# Substitutions in a minibinder against a Caballeronia dehydratase

The target is a dehydratase from Caballeronia, or possibly one domain of it. The site lies at its N-terminal end and comprises a short helix with neighbouring strands and loops.

Target sequence: MPILLRGIEGIQAYAGFNLGKSGWVEISQEMINAFASTTDDWDWLCVDEERAKRGPFGRTVAQSYLIVGMVVPMLQDVYLLEGIGHGLHHGIDRLRFPTPVPVDSCIRLDVTLKSAETDGEGLNLVLDCTMECDATQGPVLQADILYRVSQSSCDPVCPAVAG

Starting binder, 81 residues in three helices: SEAAAYRILLEGQIEQTSEVLEMFPPDLPIARRLRNLIDELQALLANVNGLVFKDMEEAIQAYLEAMKAAGEAMEELRRRQ

Here is the predicted structure of the unmutated complex.
Amino acid sequence: MPILLRGIEGIQAYAGFNLGKSGWVEISQEMINAFASTTDDWDWLCVDEERAKRGPFGRTVAQSYLIVGMVVPMLQDVYLLEGIGHGLHHGIDRLRFPTPVPVDSCIRLDVTLKSAETDGEGLNLVLDCTMECDATQGPVLQADILYRVSQSSCDPVCPAVAG
Amino acid sequence: SEAAAYRILLEGQIEQTSEVLEMFPPDLPIARRLRNLIDELQALLANVNGLVFKDMEEAIQAYLEAMKAAGEAMEELRRRQ
Repeated sequence: MPILLRGIEGIQAYAGFNLGKSGWVEISQEMINAFASTTDDWDWLCVDEERAKRGPFGRTVAQSYLIVGMVVPMLQDVYLLEGIGHGLHHGIDRLRFPTPVPVDSCIRLDVTLKSAETDGEGLNLVLDCTMECDATQGPVLQADILYRVSQSSCDPVCPAVAG
Repeated sequence: SEAAAYRILLEGQIEQTSEVLEMFPPDLPIARRLRNLIDELQALLANVNGLVFKDMEEAIQAYLEAMKAAGEAMEELRRRQ
């Protein structure tokens, strides 16, 4: 179940805590093919089902960058932000893909709020993410997701304005 | 102030736990656990001016564990359909 993080201080209170896991998400060949079409990357390991049967994994595997993209919606299943202006993904540290994700398997994201430090009027989150897969013996993704929470930009010229 | 921040935190935890509680039949063990957490959080909120940081760390831990247990219970309910 997603947890509620309300306001800058409400987010900071969870620094150092494991926030929980997302639900399971199935990775289908349709998703893999759609990503290939969007990126114009037709790697046979991902899209050629017949050739993949004779390949190193015995079936097609998801593109690594598709799996990175799935982190975004999966984070929304771990926590909800309220009482902030906006958020922006601004980087990824220590990104690794230890094992590919086979087609028709399920992935789940485990999220720890490693830190939440103020920087100007914003808050820089470091989200230590590990993605597991029901068809593998270890993680399929490890990364620190860098996310900045800011106040509404419509107020930088109006705070405490004399009326 | 620390008390204002603690109030916001506890109110959010109570609100979310209450919404999650409504997802379960009232006679399940998870529903009792969520009701007990709500009672505990409400007691902390009623005494918010007397709380210290360790009280809040314990509340955070209990809340996170309850949300994890609720997620597992929901997965089990869906498997029985």

All structures and binding outcomes here are computed, and none has been measured. Residues belong to the binder unless attributed to the target, and the starting design is the first lead.

## 1. V20->L/I60->Y

V20->L/I60->Y is predicted to make the binder far looser than the current lead. On helix 1, V20 rests against target M1, which L20 only grazes. On helix 3, Y60 keeps target Y14 and F17 but exchanges target A13 for N18, and the binder shifts. Either larger side chain may fit poorly.

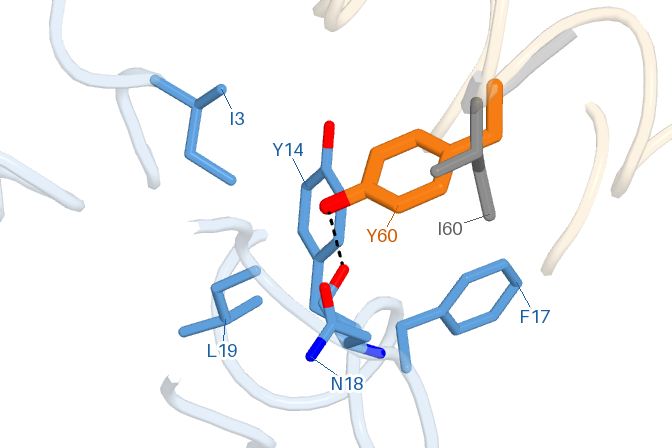
I60->Y near target Y14, F17 and N18, with the old binder laid onto the new pose, the old side chain gray, the new one orange and target residues blue. Throughout, dashed lines are the polar contacts of just the one model drawn; the text counts only contacts that most of the models share.

## 2. G12->S/E15->P/L64->F/E75->K

With G12->S/E15->P/L64->F/E75->K present, the binder's hold is expected to loosen. P15 loses the salt bridge to target R6, and proline may distort helix 1. In a shifted pose, position 64 on helix 3 keeps target I3 but trades target Y14 and F17 for L19 and G20. Positions 12 and 75 make little contact before or after.

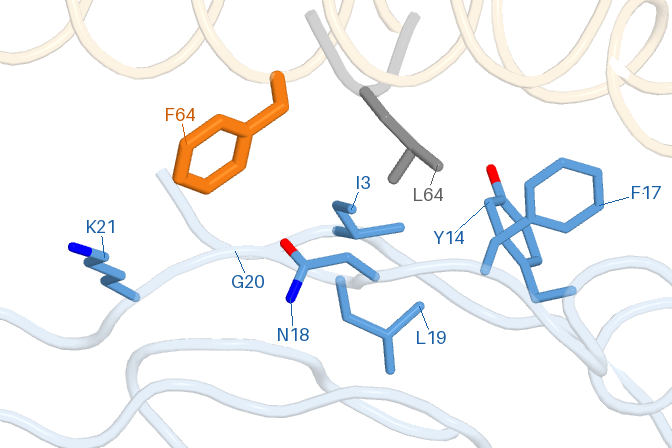
L64->F among target I3, Y14, F17, L19 and G20.

## 3. I8->Y/E15->L/Q16->W/E57->Y

The mutant carrying I8->Y/E15->L/Q16->W/E57->Y roughly matches the current lead in predicted binding. W16 retains a hydrogen bond to the target P2 backbone and adds packing against target I3, L4 and L80. Y57 settles onto target F17, while Y8 stays against target R6. The added packing may offset the salt bridge lost with E15.

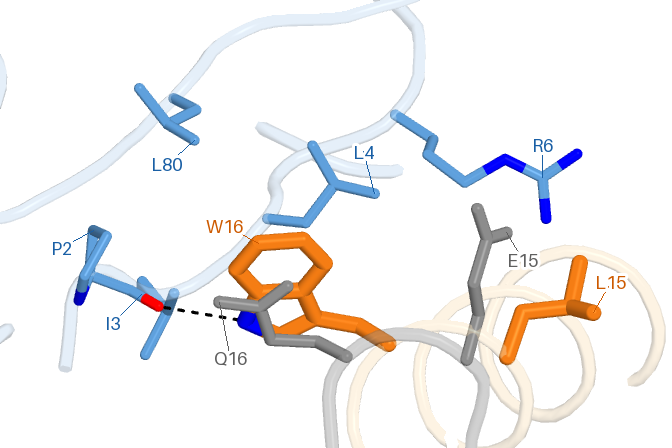
Q16->W/E15->L with target P2, I3, L4, R6 and L80.

## 4. I8->Q/Q16->Y/I60->D/G71->A

For I8->Q/Q16->Y/I60->D/G71->A, predicted binding is sharply down. The mutant cannot be placed reliably, so its contacts are unknown. I60 normally covers target A13, Y14 and F17, and burying a charged aspartate there is plausibly costly, although the other substitutions may contribute.

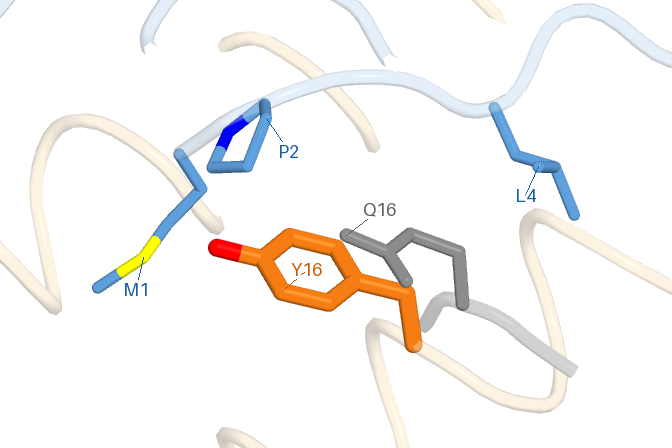
Q16->Y near target M1, P2 and L4, with the mutant laid onto the earlier pose.

## 5. D39->G/L64->I

D39->G/L64->I is predicted to give a far tighter binder. I64 keeps target I3 and moves from target Y14 and F17 to the strand residues L19 and G20. As the binder shifts, A5 meets target A13, and I8 meets target E9 and A13.

The branched isoleucine may suit this nonpolar surface, since F64 reaches the same residues in mutant 2 without a net gain. However, position 39 on helix 2, which has no stable target contact before or after, could act indirectly. Both substitutions are carried forward in the current lead.

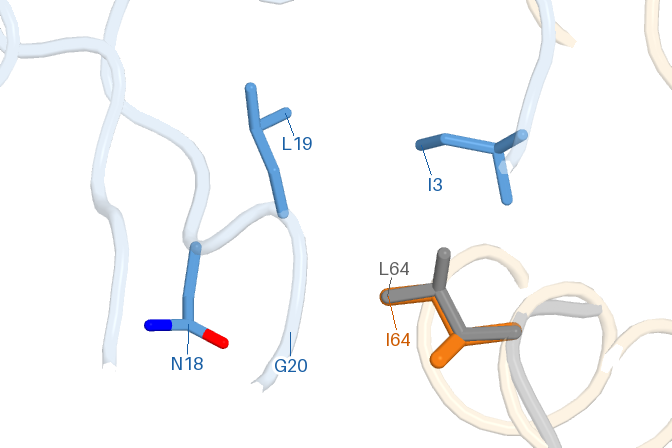
L64->I with target I3, L19 and G20, the old binder laid onto the new pose.

## 6. A5->Y/F53->Y/M56->W/E57->L

Given A5->Y/F53->Y/M56->W/E57->L, the modelled grip loosens greatly. Y5 adds hydrogen bonds to the backbone of target E9 and A13, but I8 loses its packing on both. Y53 leaves target G16 and F17, and W56 moves from target F17 to A13, while L57 stays on target F17. The extra bulk may push the binder out of register.

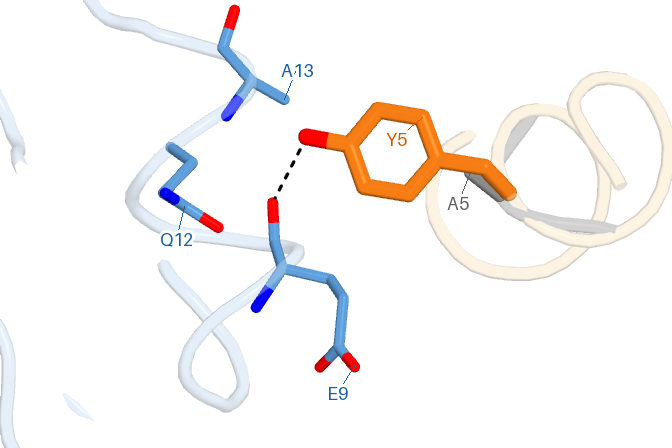
A5->Y beside target E9, Q12 and A13, the old binder laid onto the new pose.

## 7. I8->D/Q16->E/M56->Q/M67->F

Carrying I8->D/Q16->E/M56->Q/M67->F, the binder falls far short of the current lead in computed binding. No dependable pose emerges. In the lead, I8, Q16, M56 and M67 lie against target A13, L4, F17 and M1, respectively. Added charge or polarity may suit these nonpolar partners poorly, as may a rigid ring at 67.

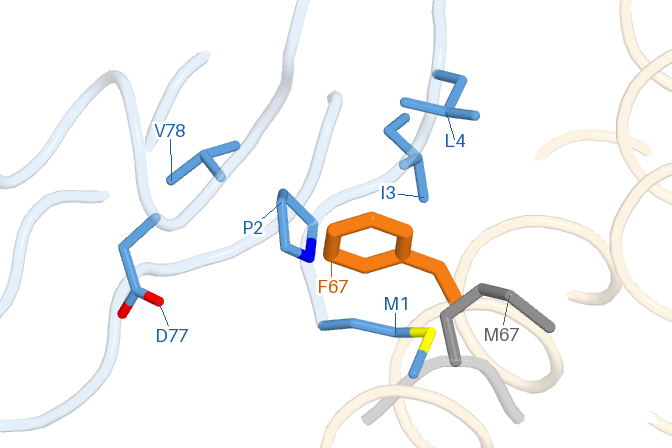
M67->F near target M1, P2 and I3, with the mutant laid onto the earlier pose.

## 8. A5->G/F53->Y/I60->K/I64->K

The prediction for A5->G/F53->Y/I60->K/I64->K is a steep drop in binding. The bound arrangement is uncertain, but the lysines replace isoleucines that cover target I3, Y14, F17 and L19. Charge in this hydrophobic centre is a likely cause.

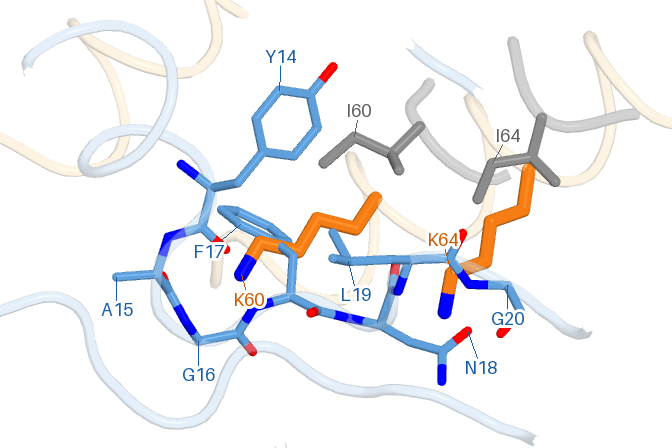
I64->K/I60->K near target Y14, F17 and L19, with the mutant laid onto the earlier pose.

## 9. Q13->W/E15->Q/M67->Y/G71->M

Q13->W/E15->Q/M67->Y/G71->M is expected to make a much looser binder. W13 keeps the hydrogen bond to target Y14 and adds packing, and M71 meets target M1. However, Y67 gives up packing and a backbone hydrogen bond with target M1 to lie against target P2, and Q15 loses the salt bridge to target R6. These losses appear to outweigh the gains.

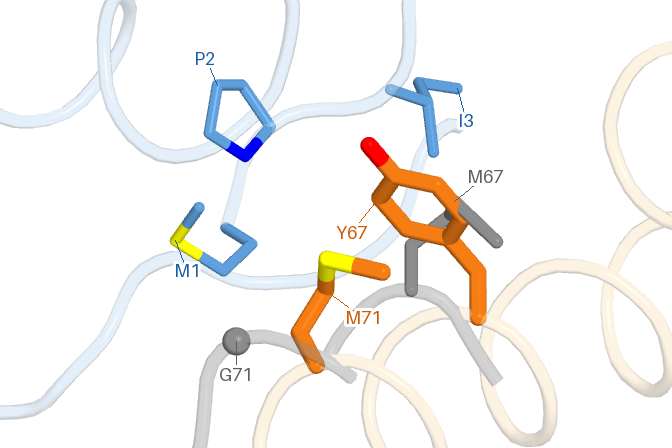
M67->Y/G71->M with target M1, P2 and I3.

## 10. Q16->E/Y63->E/I64->S/M67->L

With Q16->E/Y63->E/I64->S/M67->L in place, the predicted hold weakens severely. E63 loses the tyrosine's contact with target I3 and its hydrogen bond to the target L4 backbone. The small S64 no longer reaches target L19 and G20. E16 keeps target L4 but not P2, and L67 preserves the contacts with target M1, suggesting that much of the cost lies at 63 and 64.

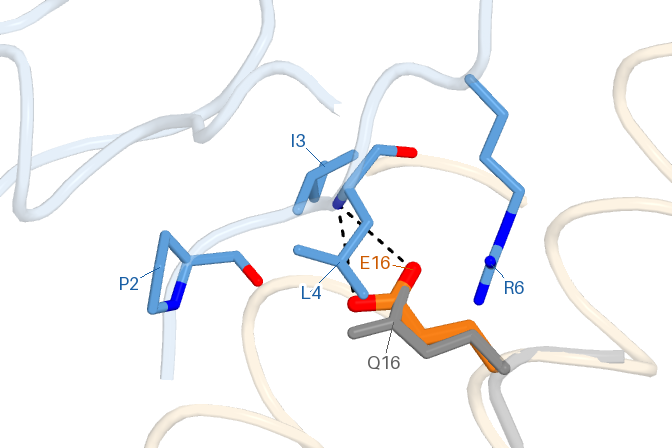
Q16->E with target P2, I3, L4 and R6.

## 11. Q13->M/Q16->H/F53->R/K68->E

The binder bearing Q13->M/Q16->H/F53->R/K68->E outperforms the current lead in predicted binding. H16 gives up hydrogen bonds to the target backbone but lies against target I3 as well as L4. R53 stays on target F17 and adds a hydrogen bond to the target G16 backbone, a role suited to arginine's long stem and polar tip. M13 loses the hydrogen bond to target Y14, and E68 only brushes target M1 and K21. No substitution can be credited alone, and all four enter the current lead.

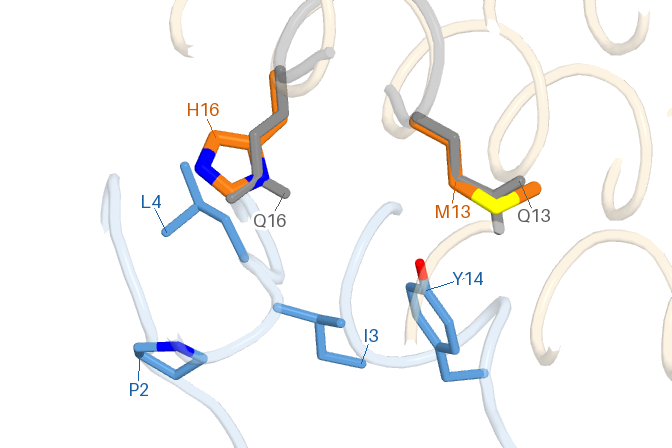
Q16->H/Q13->M with target P2, I3, L4 and Y14.

## 12. E2->A/A5->Q

For E2->A/A5->Q, computed binding is essentially flat. Position 2 stays clear of the target, while Q5 turns a glancing contact with target A13 into packing and a hydrogen bond to its backbone. The contacts do not explain the lack of gain, and the current lead stands.

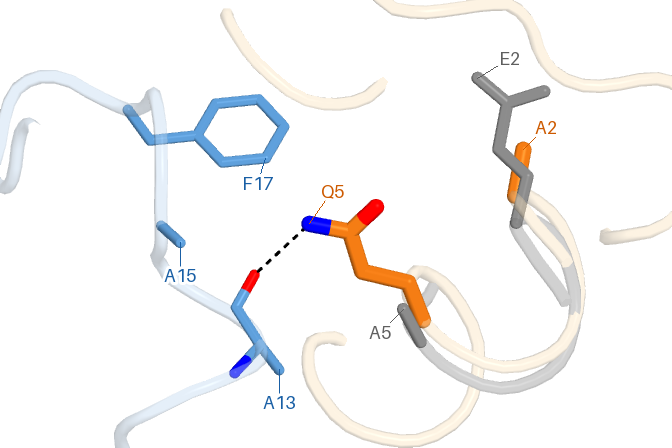
A5->Q/E2->A with target A13, A15 and F17.

## 13. E2->A/M23->E/P25->A/N49->D

E2->A/M23->E/P25->A/N49->D is predicted to leave the binder neither appreciably tighter nor looser. Of the replaced residues, only M23 even grazes the target, at M1, and none of the new ones makes lasting contact. These positions seem peripheral, and the substitutions are not kept.

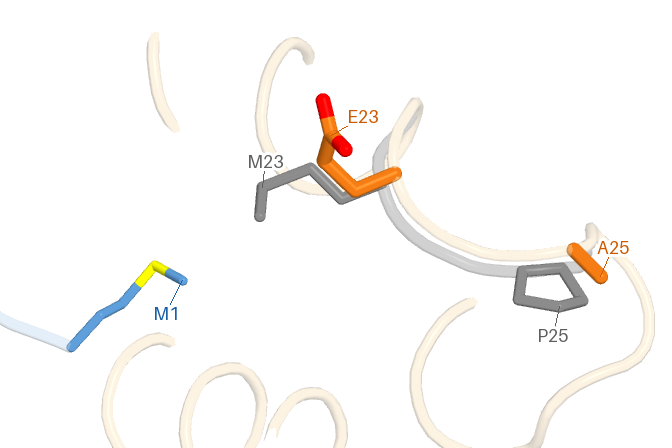
M23->E/P25->A with target M1.

## 14. A5->S/I8->S/L9->R/M67->D

Once A5->S/I8->S/L9->R/M67->D is introduced, the hold is expected to slacken greatly. The mutant has no trustworthy pose. In the current lead, I8 and L9 cover the target's short helix, L9 also reaches target F17, and M67 covers target M1 and I3. Polar or charged replacements probably undermine both patches.

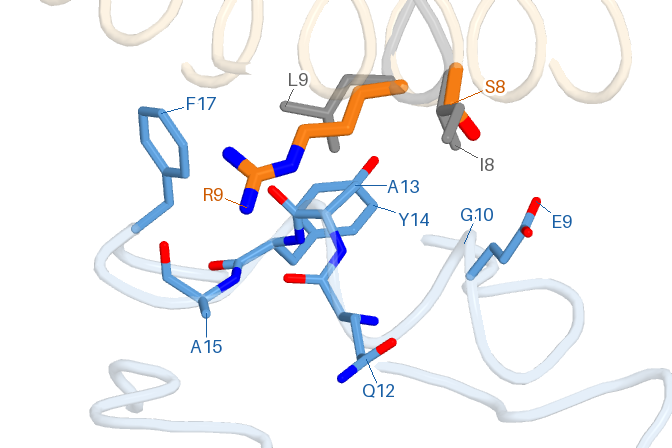
L9->R/I8->S near target E9, A13, Y14 and F17, with the mutant laid onto the earlier pose.

## 15. R53->Y/M67->W/E68->F/G71->M

The mutant with R53->Y/M67->W/E68->F/G71->M trails the current lead by a wide margin in modelled binding. Y53 preserves the arginine's contacts, and W67, F68 and M71 all press against target M1. Yet position 67 swaps its hydrogen bond from target M1 to P2, while H16, V20 and E57 lose target I3, M1 and F17, respectively. Crowding at the target's N-terminus is a plausible explanation.

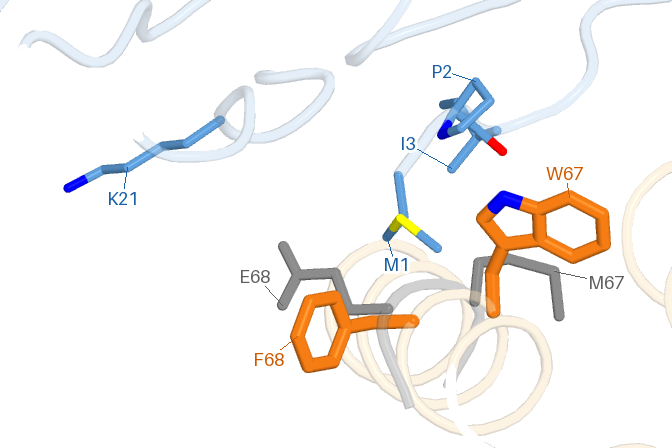
M67->W/E68->F with target M1, P2, I3 and K21.

## What the target asks of a binder

The best design is mutant 11, which carries Q13->M/Q16->H/D39->G/F53->R/L64->I/K68->E and is predicted to bind far better than the start.

Final sequence: SEAAAYRILLEGMIEHTSEVLEMFPPDLPIARRLRNLIGELQALLANVNGLVRKDMEEAIQAYIEAMEAAGEAMEELRRRQ

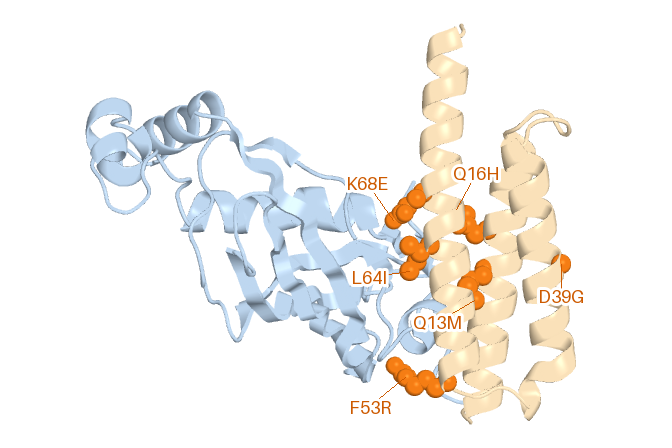
The final complex, with the target pale blue, the binder pale orange and side chains that differ from the start as orange spheres.

The predictions favor a largely hydrophobic face on helices 1 and 3. Medium-sized nonpolar side chains carry it: I8 and L9 on the target's helix, M56 and I60 on target F17, I64 on target I3, L19 and G20, and V20 and M67 on target M1. Rings at 16 and 63 suit the target strand at I3 and L4. Y63 and R53 combine packing with hydrogen bonds to the target backbone, and E15 and E19 form salt bridges with target R6.

The predictions disfavor charged or small polar residues at 8, 9, 60, 63, 64 and 67, aromatic rings at 60, 64 and 67, and proline within helix 1. Because every mutant combines substitutions, each of these preferences is an inference. Together they favor close nonpolar fit over added bulk.